The target is an antibiotic biosynthesis monooxygenase domain protein from Pseudomonadota. Its site combines a largely helical, hydrophobic patch with a neighboring loop rich in charged and aromatic residues. The binder is a 122-residue nanobody.

Target sequence: MSIAILYRWRVRPGYEAQFRQAWVEGTALIHQRCGSFGARLHEGEDGLFWSYALWPDEECRQRCFRGSGVLDHPAFPRMQEAVAEHFKEVRLEPCDDLLQPLPATTRGNKP

Starting nanobody: EVQLVESGGGLVQPGRSLTLSCAASGFDFSENDMGWYRQAPGKQRELVAAIISIFKKYADSVKGRFTISRDNAKNSIYLQMNSLRPEDTALYYCALLDWEESPVTVDDVAYWGQGTQVTVSS

In silico complex, binder last:
């Protein structure tokens, strides 16, 4: 059963680029080493950032985060350095999915 | 029932190393955050190190000397303590955390182990 994890952090003022770069590096590594279904990072109000991450199942996620050593990669301490406040993650089961992909970045209009 | 069993404590000389182990049972180990705390004589219990979600956290006094690690296959967490100092003398506790937001404090500990004594003496 696929699962989703919703993460939330308040990022230190002035550290947003560092946070995003570290998040991108860490998330790519997680996908490459552990087979996650990827994630999307969202910037909210008041310095909050939200990450919605998808996994094939909880066992896959647990092997990755608790057994593989992937979280020892320097991207994660660098991400942590940018975080002012860390909130407990929320575990969700996807049930209906009508989300469309974000538009591709293109120059001008195309047919 | 939740059980947390620490081991690896002892008497050591300053500058030496010890590895503490905590074997956990009675809960879903892989889905729970855990940490190490310590209580020195006459002091309050304090966080030493924790694995919280995707981050490892350390007390300032132990950064660079202590390393926390986790082995889900053995349902265990470890504390590698290098360059030990007399002020590291304390009873060290394994802890199961139940937290909602940082910073994580002693009030966020759901279950404690019984502790293992570390004594650093010249």

All structures and effects on binding here are computed, not measured. Numbering runs sequentially along each chain and follows no antibody scheme. Each design is made from, and compared with, the best so far, called the working design. At the start, the nanobody's CDR2 lies against the hydrophobic patch and its CDR3 follows the target loop.

The Lys56→Tyr variant is predicted to be a far worse binder than the starting design. Lys56, in CDR2, forms a salt bridge with target Asp72, which a neutral tyrosine cannot preserve. That loss may matter, but the variant cannot be placed reliably on the target, so its contacts are unknown.

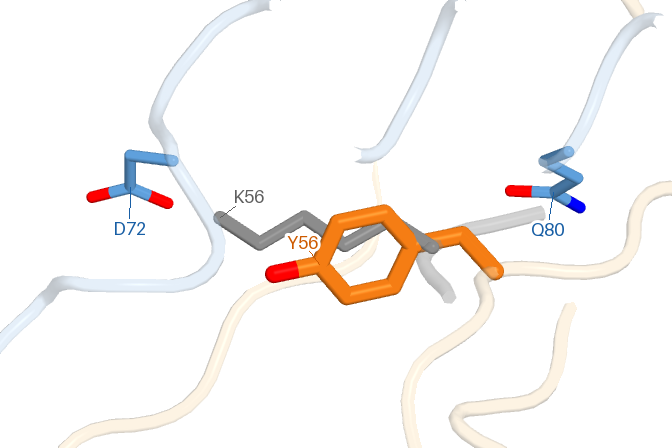
Lys56→Tyr is shown near target Asp72 and Gln80, with the old side chain gray, the new one orange and target residues blue. Throughout, dashed lines are the polar contacts of just the one model drawn; the description keeps to bonds found in a majority of the models.

Carrying Lys56→Tyr + Ser102→Gly + Val106→Ala, the nanobody is expected to bind much worse. Besides giving up the salt bridge, it loses the CDR3 serine hydroxyl that hydrogen-bonds to the backbone of target His86. Val106 has no consistent contact to lose. No dependable complex emerges, and the effects cannot be separated.

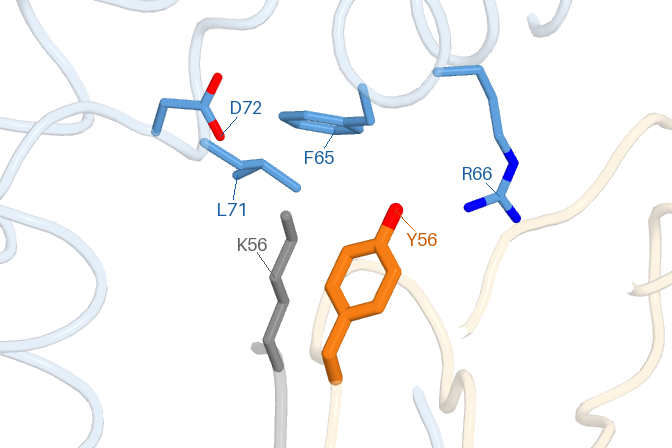
Lys56→Tyr is shown with target Phe65, Arg66, Leu71 and Asp72.

For Ser30→Asp + Ser53→Ile + Phe55→Leu, the prediction is much poorer binding. In the working design, Ser30 of CDR1 contacts target Gln62 and Arg66, Ser53 hydrogen-bonds to target Glu89, and Phe55 nestles among target Met79, Gln80, Val83 and His86. Isoleucine has no hydroxyl and leucine offers less surface than phenylalanine. Either could hurt, though the new arrangement is too uncertain to tell.

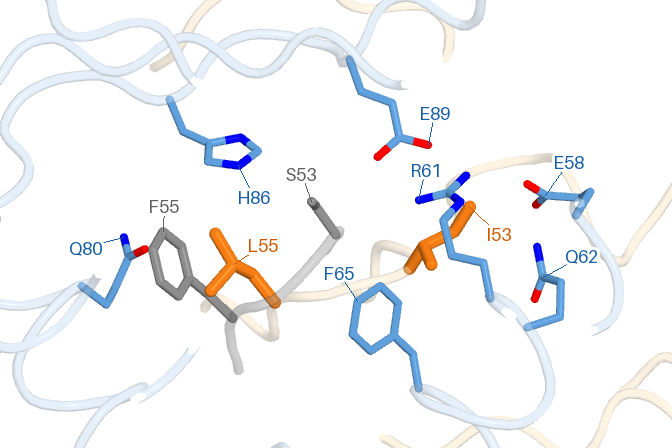
Phe55→Leu and Ser53→Ile appear with target residues including Phe65, Gln80, His86 and Glu89.

The mutation Pro103→Arg enhances predicted binding. Proline at this CDR3 position makes no lasting contact, whereas arginine forms a salt bridge with target Glu85 and rests against target Phe87. Its long, positively charged side chain suits this pairing of acid and aromatic ring, apparently enough to offset the nearby target Arg10. The nanobody also shifts: Ile52 meets target His86 and Glu31 gains a backbone hydrogen bond with target Lys88, while Trp99 leaves target His86 and Phe87. This becomes the working design.

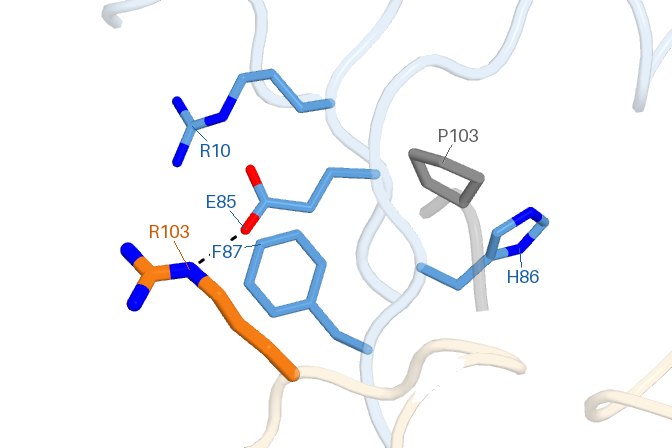
Pro103→Arg is shown with target Arg10, Glu85, His86 and Phe87, the old binder overlaid on the new pose.

Glu101→Arg is a predicted setback. Glu101, in CDR3, has no steady partner, and the arginine only grazes target Lys88. The contacts explain little, although losing a negative charge near basic target residues may be unfavorable.

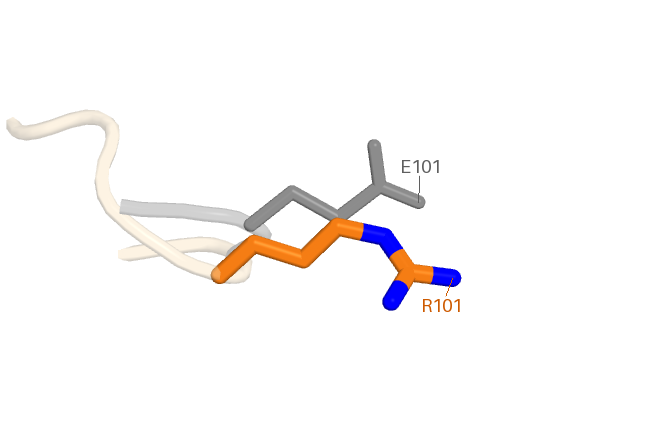
Glu101→Arg is shown with no target residue close enough to draw.

With Asn32→Tyr + Lys56→Tyr + Ser102→Gly, modelled binding improves. Tyr56 trades the salt bridge to target Asp72 for packing against target Leu71 and a backbone hydrogen bond with target Gln80. Gly102 keeps the main-chain hydrogen bond that Ser102 now makes with target Lys88, while Tyr32 gives up the asparagine's faint contact with that lysine. Elsewhere, Glu31 gains a salt bridge to target Lys88, Ser53 a backbone hydrogen bond with target Arg66, and Ile54 contact with target Phe65.

All three mutations enter the working design, and none can take sole credit. Two belong to an earlier unsuccessful combination, which suggests that their value depends on context, perhaps on the shift that accompanies Arg103.

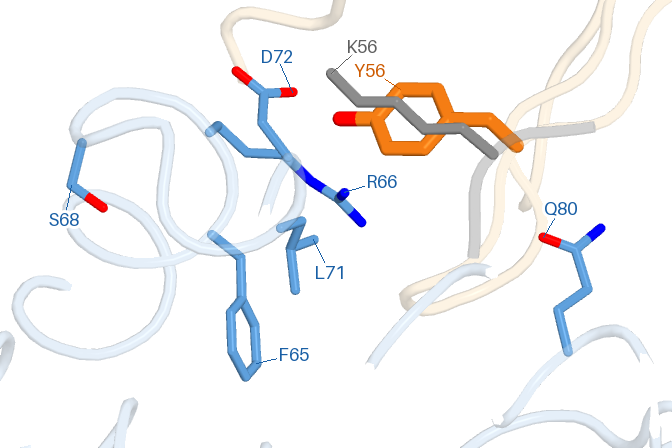
Lys56→Tyr appears among target residues including Leu71, Asp72 and Gln80.

The Tyr56→Lys + Glu101→Arg + Gly102→Ser variant is computed to be a far worse binder than the working design. Lys56 recovers the salt bridge to target Asp72 but lacks the packing against target Leu71. Ser102 touches target Glu85 in place of the main-chain bond to target Lys88, and Glu31 and Ser53 lose backbone hydrogen bonds too. The restored charge pair apparently cannot compensate.

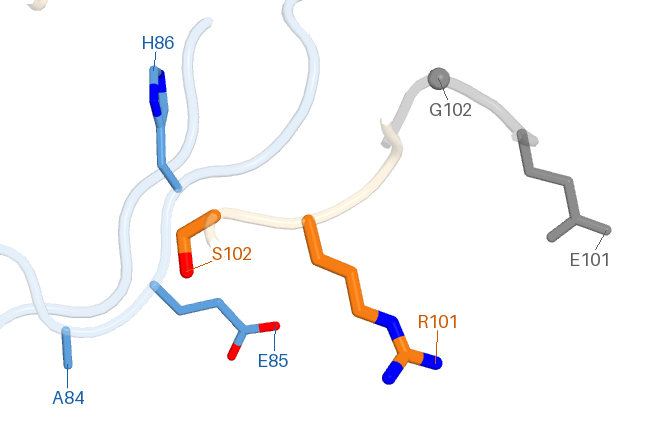
Gly102→Ser and Glu101→Arg are shown with target Ala84, Glu85 and His86, the old binder overlaid on the new pose.

Carrying Ile54→Phe, the nanobody is predicted to bind far worse. Ile54, in CDR2, fits among target Phe65, Leu71, Phe76 and Met79. Phenylalanine is also hydrophobic, yet yields no trustworthy pose. Its larger, rigid ring probably fits this space poorly.

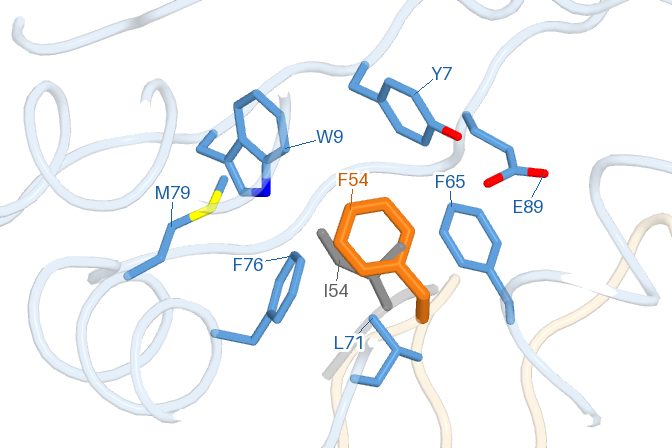
Ile54→Phe is shown among target residues including Phe65, Leu71, Phe76 and Met79.

For Glu31→Asp + Gly102→Ser + Arg103→Pro, the computed result is much poorer binding. Proline forfeits the arginine's contacts with target Glu85 and Phe87, and the main-chain bond at binder position 102 moves from target Lys88 back to His86. The shorter Asp31 also leaves target Lys88, pairing with target Arg91 close to the like-charged Glu58. The nanobody shifts, recovering several contacts of the starting design.

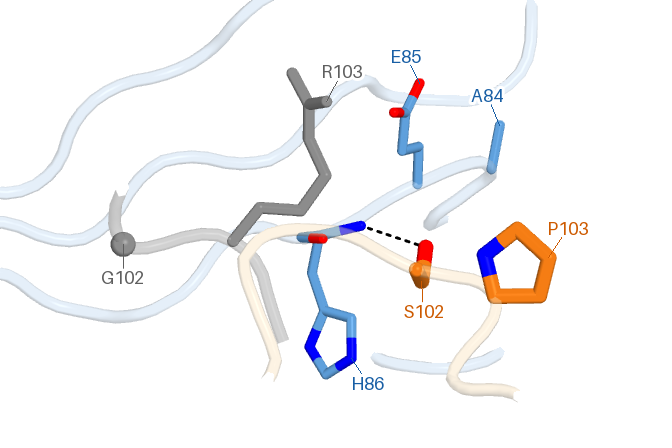
Gly102→Ser and Arg103→Pro appear with target Ala84, Glu85 and His86, the old binder overlaid on the new pose.

The combination Tyr56→Lys + Gly102→Ser + Arg103→Pro severely impairs predicted binding. Lys56 returns to target Asp72, Ser102 to target His86 and Glu31 to target Arg91, while Pro103 has no regular partner. Only Tyr32 now differs from the start, so that mutation alone cannot sustain the gains.

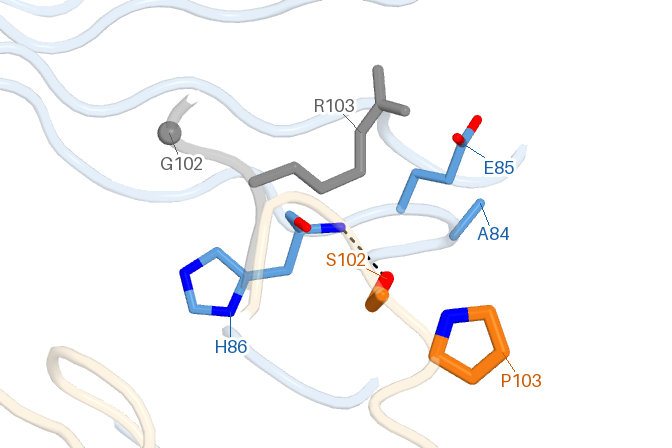
Target Ala84, Glu85 and His86 are drawn beside Gly102→Ser and Arg103→Pro, with the old binder laid onto the new pose.

Val104→Ser is a large predicted setback. Val104, in CDR3, makes a main-chain hydrogen bond with target His86 and lies against target Phe87 and Lys88. Serine could in principle keep the bond, so the missing nonpolar surface is the likelier cause, although the variant's placement is unresolved.

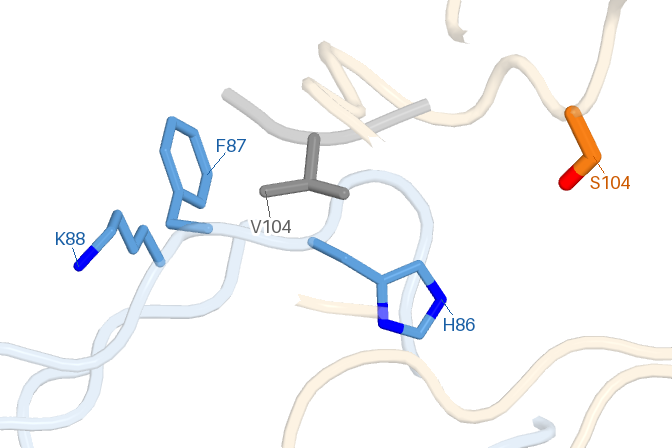
Val104→Ser is shown with target His86, Phe87 and Lys88, the variant overlaid on the earlier pose.

With Ile52→Asn, modelled binding worsens sharply. Ile52, in CDR2, leans against target His86. A polar amide is presumably a poor substitute for that hydrocarbon surface, but there is no reliable complex to confirm it.

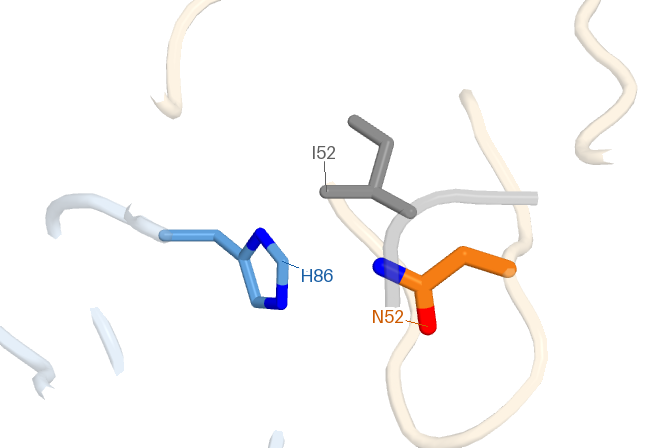
Ile52→Asn is shown beside target His86.

The Glu31→Gln + Tyr56→Val + Arg103→Tyr variant is expected to be a far worse binder. It removes the charges that pair with target Lys88 and Glu85 and shortens the side chain that reaches target Leu71. Any of these could contribute, and its binding geometry remains uncertain.

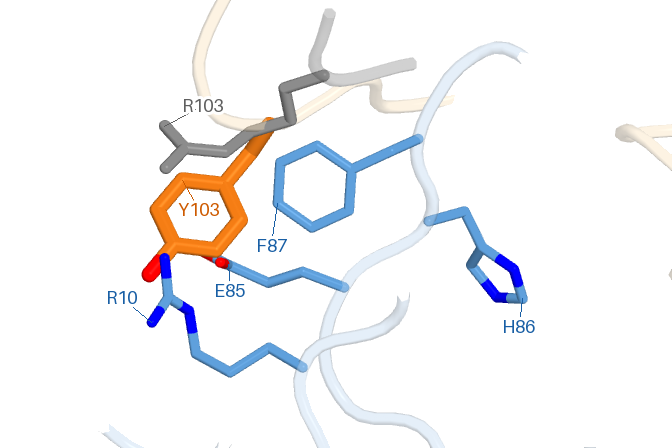
Arg103→Tyr appears with target Arg10, Glu85, His86 and Phe87, the variant overlaid on the earlier pose.

Carrying Ser53→Trp + Tyr56→Ser + Val104→Ser, the nanobody is computed to bind much worse. Tryptophan puts a bulky ring where Ser53 hydrogen-bonds to target Glu89, and Ser56 lacks the ring of the tyrosine that meets target Leu71. No convincing pose results. Because Val104→Ser is very damaging alone, this design says little about the other two mutations.

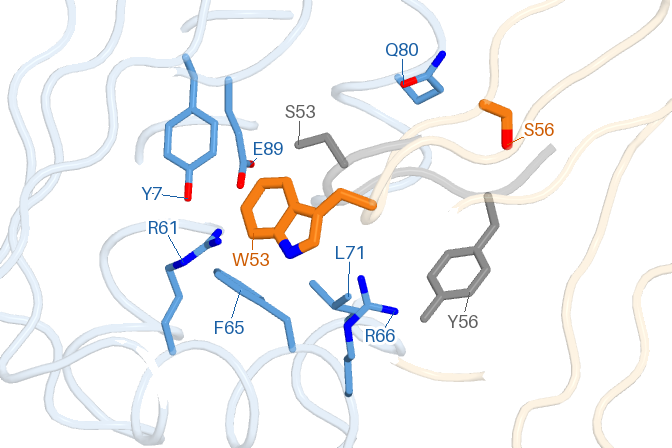
Ser53→Trp and Tyr56→Ser are shown with target residues including Arg66, Leu71, Gln80 and Glu89.

For Glu101→Gly, the prediction is much poorer binding. Glu101 only brushes target Arg8 and Phe87, and the variant cannot be positioned with confidence, so contacts do not explain the drop. Since arginine also fares worse here, the negative charge may be useful, or glutamate may help shape CDR3.

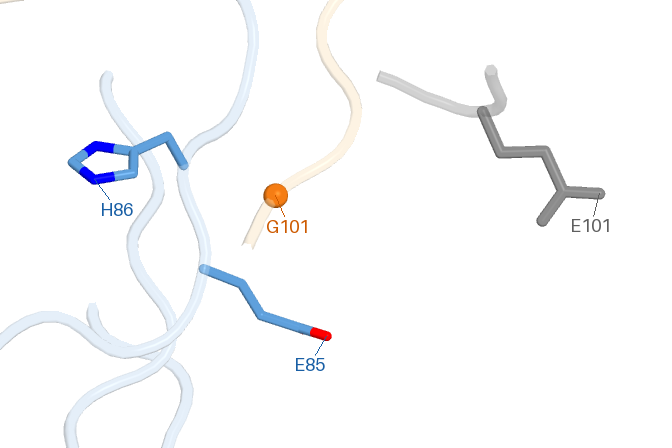
Glu101→Gly is shown with target Glu85 and His86, the variant overlaid on the earlier pose.

The mutation Arg103→Gly greatly impairs modelled binding. Glycine can neither pair with target Glu85 nor cover target Phe87, and no well-defined complex is found. This suggests that the earlier gain comes from the arginine side chain itself, beyond the mere removal of proline.

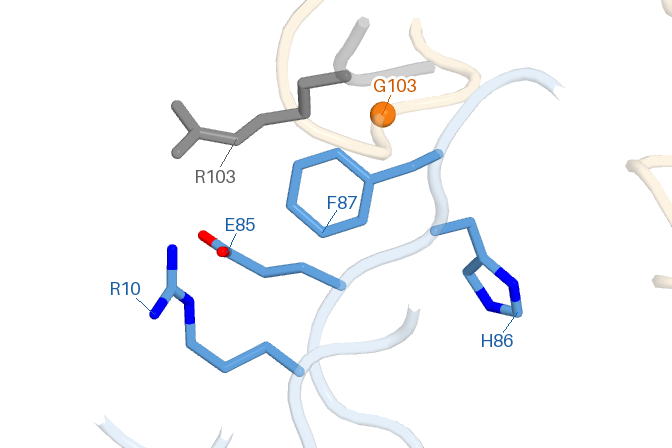
Arg103→Gly appears with target Arg10, Glu85, His86 and Phe87, the variant overlaid on the earlier pose.

The best design overall carries Asn32→Tyr + Lys56→Tyr + Ser102→Gly + Pro103→Arg. Its interface is modelled with confidence, and it is predicted to bind far better than the starting nanobody.

Final sequence: EVQLVESGGGLVQPGRSLTLSCAASGFDFSEYDMGWYRQAPGKQRELVAAIISIFYKYADSVKGRFTISRDNAKNSIYLQMNSLRPEDTALYYCALLDWEEGRVTVDDVAYWGQGTQVTVSS

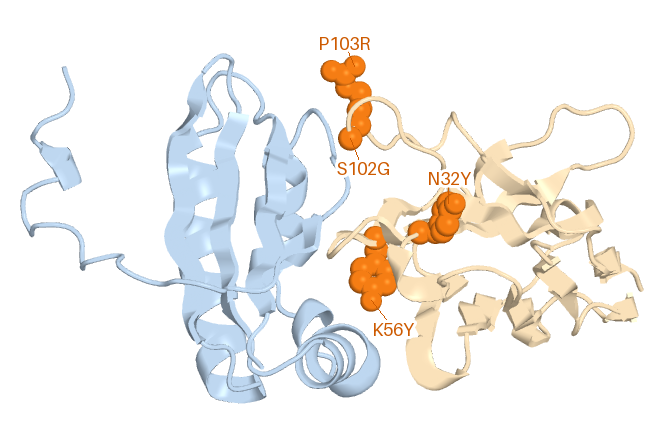
The whole final complex shows the target in pale blue, the binder in pale orange and side chains that differ from the start as orange spheres.

The predictions favor a binder that holds both parts of the site. In CDR2, they favor Ile54 against target Phe65, Leu71, Phe76 and Met79, and nonpolar Ile52 against target His86. Aromatic Phe55 and Tyr56 extend this packing, small polar Ser53 bonds to target Glu89, and acidic Glu31 of CDR1 pairs with target Lys88, although support for these four comes from contacts and combined mutations.

Along the target loop, the predictions favor main-chain hydrogen bonds from Gly102 and Val104, a nonpolar side chain at binder position 104, and Arg103 reaching target Glu85 and Phe87. They argue against enlarging Ile54 to phenylalanine, making Ile52 or Val104 polar, removing the Arg103 side chain, or replacing Glu101 with arginine or glycine. Tyr56 is favored only in company with the other retained mutations, and fares badly on its own in the starting nanobody.